The starting design is a 63-residue minibinder that lays its C-terminal strand along the sheet of its target, a fimbrial-type adhesion domain-containing protein from Pseudomonas.

Target sequence: MEHTLTVQSQGTTQLVNDIFFAGCESVGAAVNVSMGKQTIDNLKKGSVKEVPFNFDVRCEGLKPDTKVPVKVYFEGNSQADGLLKLSKLGQAGVASGVGISLVNDKGVKLPFDISRSIALDWNREIAEGSIYRFSGSAKYVPTGGEMKPGKGDATMSFVLNYN

Starting binder: MTYIEIAMKLFETSEKNLLKVLKYYFGSEDYSTEEDFENLTEKQYIGFVEWRSKNLKLYRIKI

A model of the two together, with the target as the first chain:
Amino acid sequence: MEHTLTVQSQGTTQLVNDIFFAGCESVGAAVNVSMGKQTIDNLKKGSVKEVPFNFDVRCEGLKPDTKVPVKVYFEGNSQADGLLKLSKLGQAGVASGVGISLVNDKGVKLPFDISRSIALDWNREIAEGSIYRFSGSAKYVPTGGEMKPGKGDATMSFVLNYN
Amino acid sequence: MTYIEIAMKLFETSEKNLLKVLKYYFGSEDYSTEEDFENLTEKQYIGFVEWRSKNLKLYRIKI
């Protein structure tokens, strides 16, 4: 007959299950980007490696005649598009004067705003729909302050936007 | 808890990011501040929460 939506403190799982009929979702395990060790001298020289990373998105649905682009944007503690701050910046043992530069495989700085979401590349057809792929890279860059050694960890999220 | 605090917890996001999404949802600068969020009607708030839950999915990346 009708559906009663109850908004509770339980979190997102119940809302997603109650509302979601078709769409896209990440395939596979959480994305981990291993940056390795870097020296301050290499950072000052710009002699740091770009570390590639990818994630796949599976899109399913009952939309036989629509090829809506799947888009993504990112959330995190960024200074600007394509520039992510380190986790726990300012705490003991964390590097300073360094951030993480993020671009996709077309050289586009990764957007940290939904209004600048970027399209994923279609990768292949599967039985349940299609796979779309993000390909990009991360590298350490100086951010203008005094550089001090320490941990260079960071986190962010990608957010699927197929609106 | 306030509307914005509930939504930040529910969607595991910061106030800054949440307000950007609010502005996007309404398509207007009139819905871009914390005060704007708190001044939403109940119907507007529920509509936004339901829309975001359905249309945006968040996944973690560790670096």

All structures and binding effects here are computed, and none has been checked by experiment.

Binder residues 57 to 63 pair backbone to backbone with the target's Leu160, Phe158, Met156 and Ala154 on one side and its Val31 and Val33 on the other. Along this stretch, the binder's Tyr59, Ile61 and Ile63 face largely hydrophobic target residues. The binder's second helix rests by the target's Glu75 and the loop from Phe112 to Ser115, while its Thr13 and Arg52 make polar contacts with that glutamate.

## Candidate 1: K54M

Binder Lys54, in the fourth helix, hydrogen-bonds through its backbone to target Tyr162. With methionine there, the candidate scores about level with the start, and lysine stays. Met54 only grazes Tyr162, which suggests that neither the hydrogen bond nor the charge contributes much.

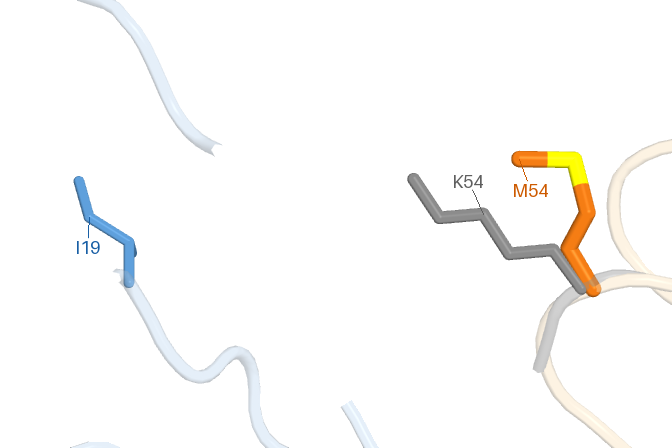
K54M near target Ile19, with the old side chain gray, the new one orange and the target blue. Only one of the repeated predictions is pictured each time, with dashes for its possible hydrogen bonds; the text goes by what most predictions agree on, which may be fewer bonds.

## Candidate 2: L22M

Leu22, in the binder's second helix, has no lasting contact with the target. Swapping it for methionine leaves predicted affinity essentially unchanged, so the swap is dropped. Met22 also stays clear of the target, and a new salt bridge from binder Lys20 to target Asp113 brings no evident benefit.

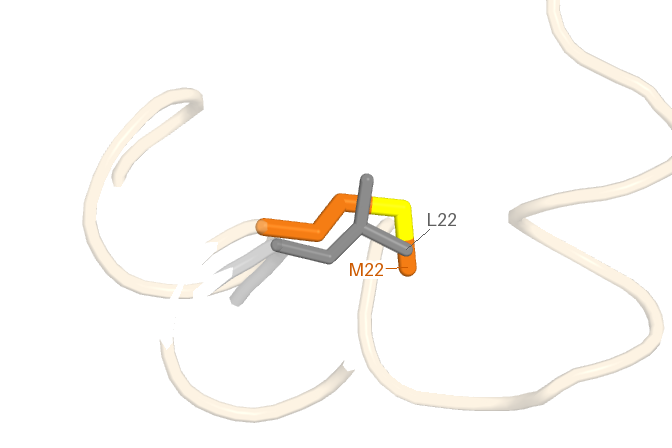
L22M, with no target residue near enough to draw.

## Candidate 3: R60I

Isoleucine replaces the binder strand's Arg60, which hydrogen-bonds to target Ser157. Predicted affinity falls, and arginine is retained. Ile60 merely brushes the target's Ala30, Val31, Met156 and Ser157, so it probably gives up a polar contact without finding useful packing in return.

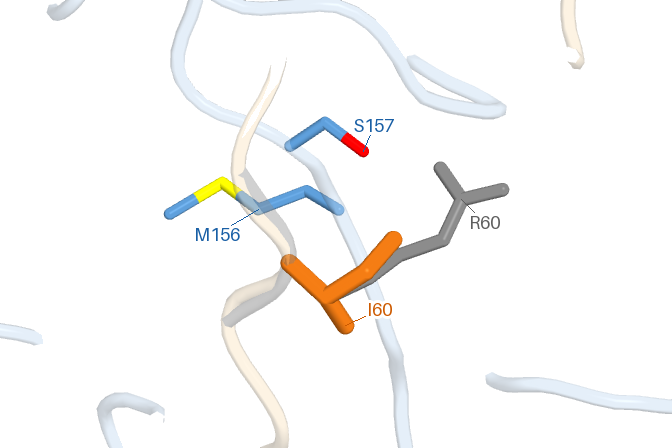
R60I beside target Met156 and Ser157.

## Candidate 4: Y59I

Binder Tyr59 lies against the target's Glu25, Ser26, Phe158 and Leu160, hydrogen-bonds to the Ser26 backbone and pairs its main chain with Phe158. The isoleucine version is predicted to bind more weakly than the start and is set aside.

Ile59 keeps only the packing against Phe158. Binder Leu58 and Ile63 also lose some packing, and Lys20 trades its hydrogen bond to target Phe112 for the Asp113 salt bridge. The site seems to suit a long aromatic side chain with a polar tip.

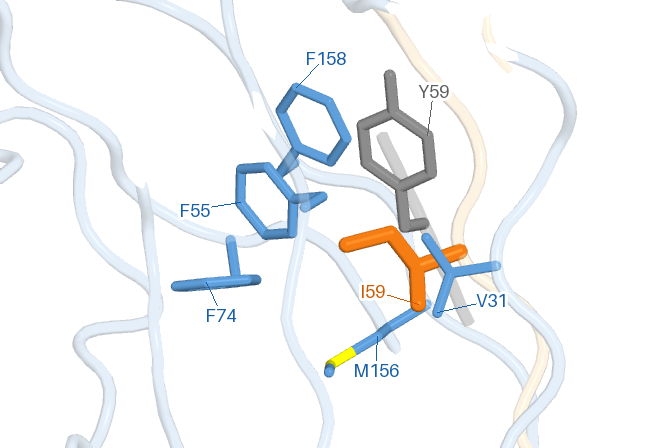
Y59I with target Val31, Phe55, Phe74, Met156 and Phe158, the old binder superimposed on the new pose.

## Candidate 5: V21L

Val21, in the binder's second helix, skims the target's Tyr73, Glu75 and Ile114. Leucine here scores far below the start, so valine stays.

Leu21 and binder Trp51 now both press on target Ile114, while binder Asn17 and Lys20 gain polar contacts with target Glu75 and Asp113. These gains do not explain the drop, though the larger side chain may disturb how the helix sits.

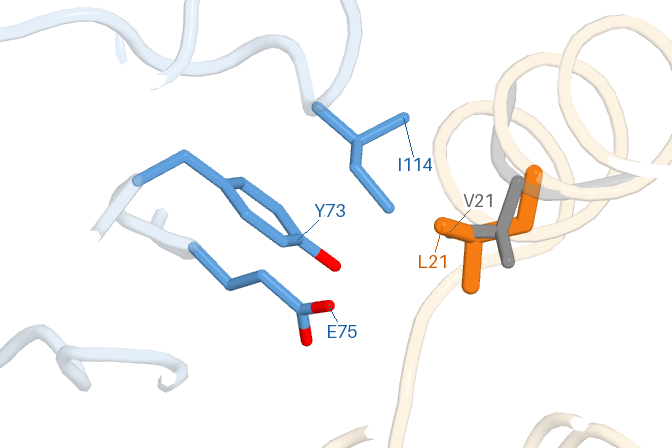
V21L among target Tyr73, Glu75 and Ile114.

## Candidate 6: I63V

The binder's last residue, Ile63, nestles among target Val33, Met35, Ile100 and Ala154. When it is trimmed to valine, predicted affinity falls, and the swap is discarded. Val63 keeps the same partners and the backbone pairing with Ala154, but with one carbon fewer it probably fills the pocket less well.

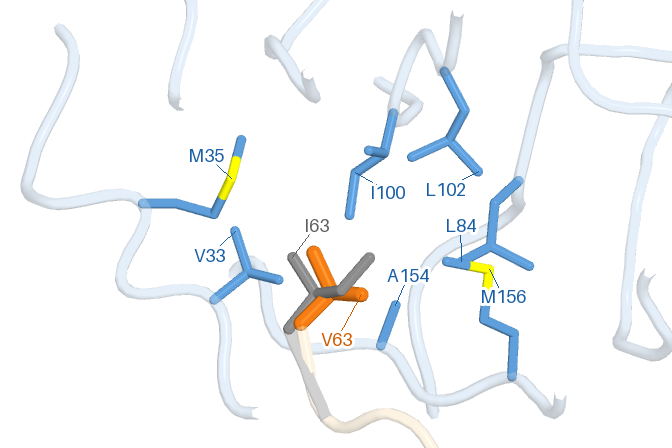
I63V surrounded by target Val33, Met35, Leu84, Ile100, Leu102, Ala154 and Met156.

## Candidate 7: N17Q

Asn17, early in the binder's second helix, rests on target Glu75. Lengthened to glutamine, it scores much like the start, which remains the best design so far. Gln17 still touches Glu75 and adds a hydrogen bond to the target's Phe112 backbone. Binder Lys20 now lies near target Arg116, and their repulsion may offset any gain.

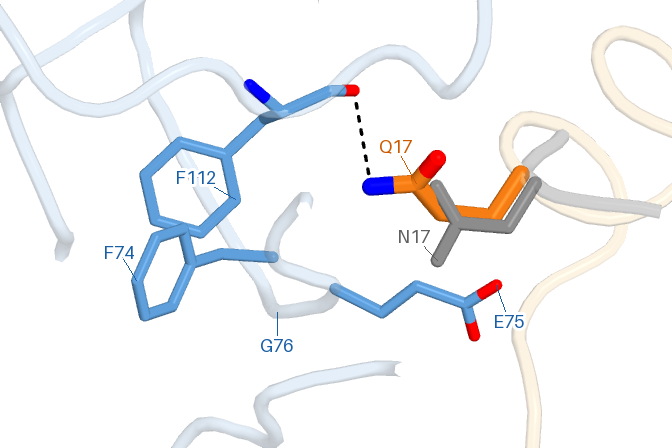
N17Q with target Phe74, Glu75, Gly76 and Phe112.

## Candidate 8: K20R

Binder Lys20 hydrogen-bonds to the target's Phe112 backbone and leans on Asp113. Predicted affinity holds steady with arginine, so lysine is kept. Arg20 preserves both contacts and adds a salt bridge to Asp113, which may be worth little because water competes for charges at a protein surface.

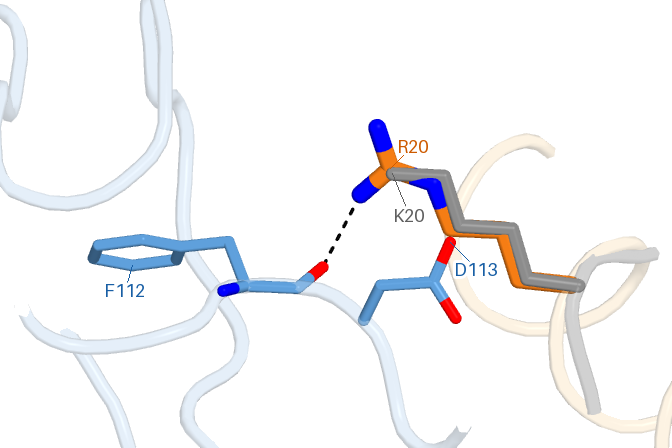
K20R next to target Phe112 and Asp113.

## Candidate 9: K57L

Lys57, in the loop leading into the binder's strand, pairs its backbone with target Leu160. The leucine candidate scores below the start and is not kept. The pairing survives, Leu57 meets target Gln10 and Gly11, and binder Lys20 again bridges to target Asp113. The leucine's new surroundings are fairly polar and may suit lysine better.

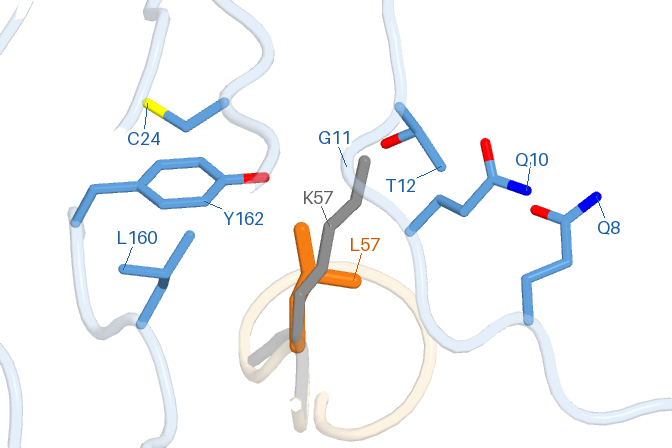
K57L with target residues including Gln10, Gly11, Cys24, Leu160 and Tyr162.

## Candidate 10: L58V

Valine replaces the binder strand's Leu58, which lies across target Ser157 and Val159. Predicted affinity rises, making this the best design so far. Val58 packs against Val159 alone, so the contacts do not account for the gain. Valine's preference for strand conformations may contribute in this comparison with leucine.

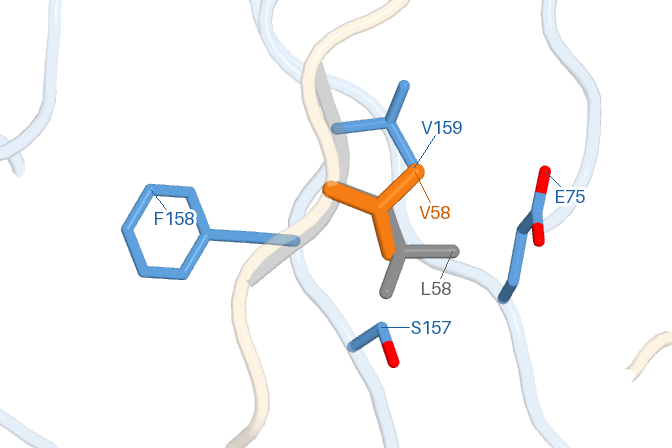
L58V alongside target Glu75, Ser157, Phe158 and Val159.

## Candidate 11: V58K

The binder's new Val58, resting on target Val159, is swapped for lysine. This candidate is predicted to bind more tightly than the valine version, and Lys58 is carried forward.

Lysine packs against target Ser157 and Val159 and forms a salt bridge with Glu75, while binder Arg60 gains a backbone hydrogen bond to target Val31. The likely advantage is that lysine's hydrocarbon stem supplies packing while its tip reaches an opposite charge, as neither leucine nor valine can.

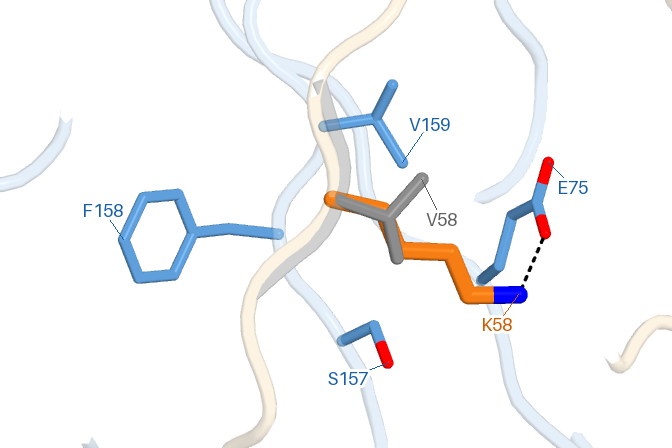
V58K alongside target Glu75, Ser157, Phe158 and Val159.

## Candidate 12: I61M

In the best design so far, binder Ile61 sits among target Val31, Phe74, Met156 and Phe158. Methionine scores about the same, and isoleucine stays.

Met61 keeps Val31 and Met156 but exchanges the two phenylalanines for target Phe53. Binder Ile63 picks up target Met156, and Arg60 loses its new backbone bond. The pocket appears to accept either hydrophobic shape.

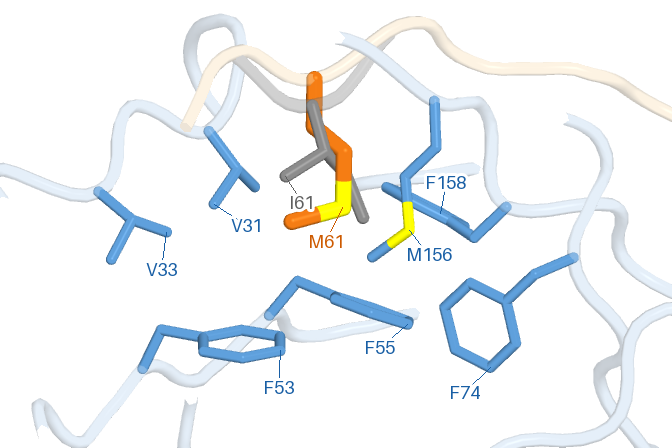
I61M amid target Val31, Val33, Phe53, Phe55, Phe74, Met156 and Phe158.

## Candidate 13: N55L

Asn55 ends the binder's fourth helix, lightly touching target Leu160, Tyr162 and Asn163. With leucine, the candidate scores below the best design so far and is dropped.

Leu55 contacts target Phe21 instead; binder Ile61 gains target Phe55, and Arg60 loses its bond to target Val31. That lost pairing, or the removal of a polar group near the target's C-terminus, may explain the decline.

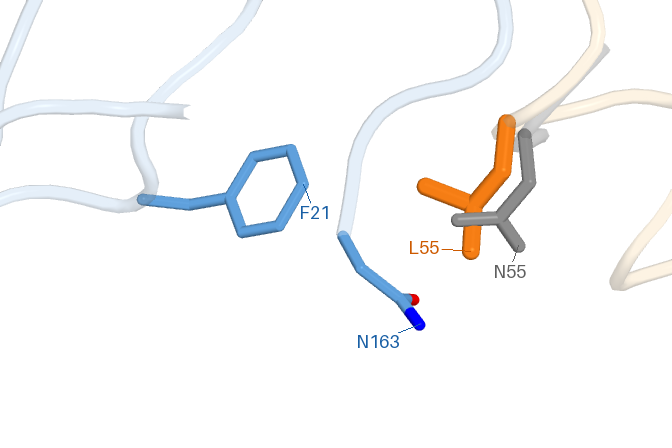
N55L with target Phe21 and Asn163.

## Candidate 14: K57Y

Binder Lys57 now hydrogen-bonds to the backbone of target Cys24 as well as pairing with Leu160. Predicted affinity falls when tyrosine takes its place, so lysine remains. Tyr57 retains only the Leu160 pairing. Together with the leucine result, this suggests a preference for a flexible side chain with a charged, hydrogen-bonding tip.

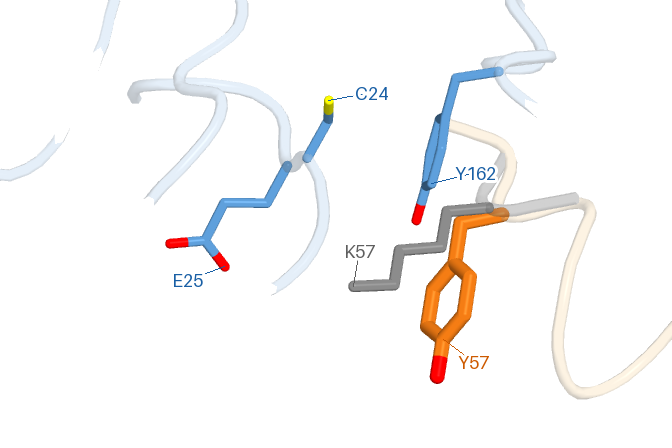
K57Y near target Cys24, Glu25 and Tyr162.

## Candidate 15: N17D

Binder Asn17, still against target Glu75, becomes aspartate. The candidate scores above the best design so far and replaces it, carrying both Asp17 and Lys58.

Asp17 stays against Glu75 despite their like charges and gains a hydrogen bond to the target's Gly76 backbone. That bond plausibly outweighs the repulsion, which binder Arg52 and Lys58 may soften through their salt bridges to Glu75.

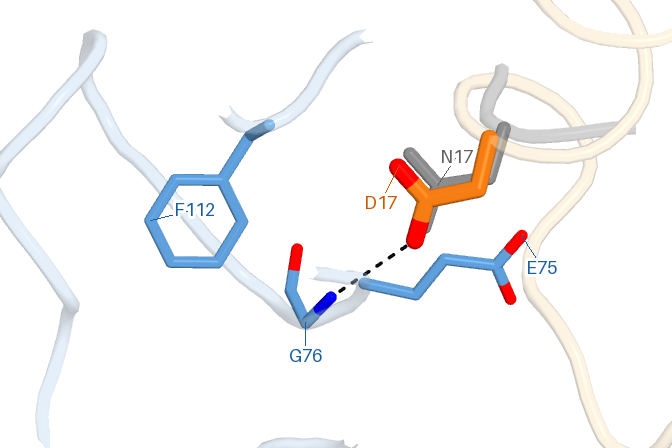
N17D beside target Glu75, Gly76 and Phe112.

## Candidate 16: D17P

Proline replaces binder Asp17, which touches target Glu75 and bonds to Gly76. Predicted affinity falls sharply, and aspartate is retained.

Pro17 still contacts Glu75 but cannot make the Gly76 bond. Binder Lys20 trades its bond to target Phe112 for the Asp113 salt bridge, and binder Val21 settles against target Ile114. Since asparagine and glutamine also lack the Gly76 bond, proline may carry an added cost by distorting the helix.

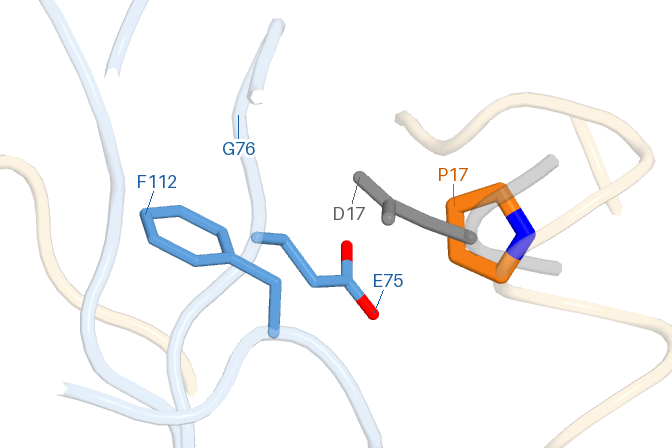
D17P beside target Glu75, Gly76 and Phe112.

## The resulting design

The best design overall is candidate 15, which differs from the start by N17D and L58K. It scores far above the start, and its interface is predicted with confidence.

Final binder: MTYIEIAMKLFETSEKDLLKVLKYYFGSEDYSTEEDFENLTEKQYIGFVEWRSKNLKKYRIKI

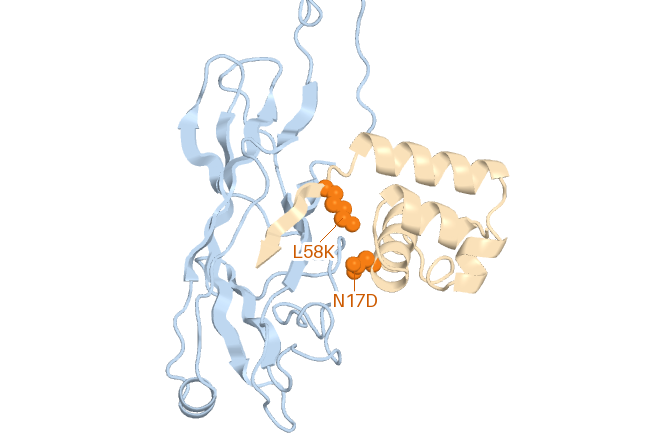
The final complex, with the target pale blue, the binder pale orange and the N17D and L58K side chains as orange spheres.

## What this target wants

The predictions favor a binder strand that pairs with the target on both edges, anchored by Tyr59, Ile61 and Ile63. Tyrosine's ring and hydroxyl suit position 59, isoleucine or methionine serves at 61, and isoleucine is preferred to the smaller valine at 63. Around these anchors, they favor long, positively charged side chains: lysine at 57, arginine at 60, and lysine at 58, where it reaches target Glu75.

On the binder's second helix, they favor aspartate at 17, within reach of the target's Gly76 backbone, lysine or arginine at 20, and a compact valine at 21. They weigh most heavily against proline at 17 and leucine at 21, and also against the more hydrophobic residues tried at 55, 57 and 60. An added salt bridge to target Asp113 never accompanies a predicted gain, whereas both retained swaps add polar contacts at the target's Glu75 and Gly76.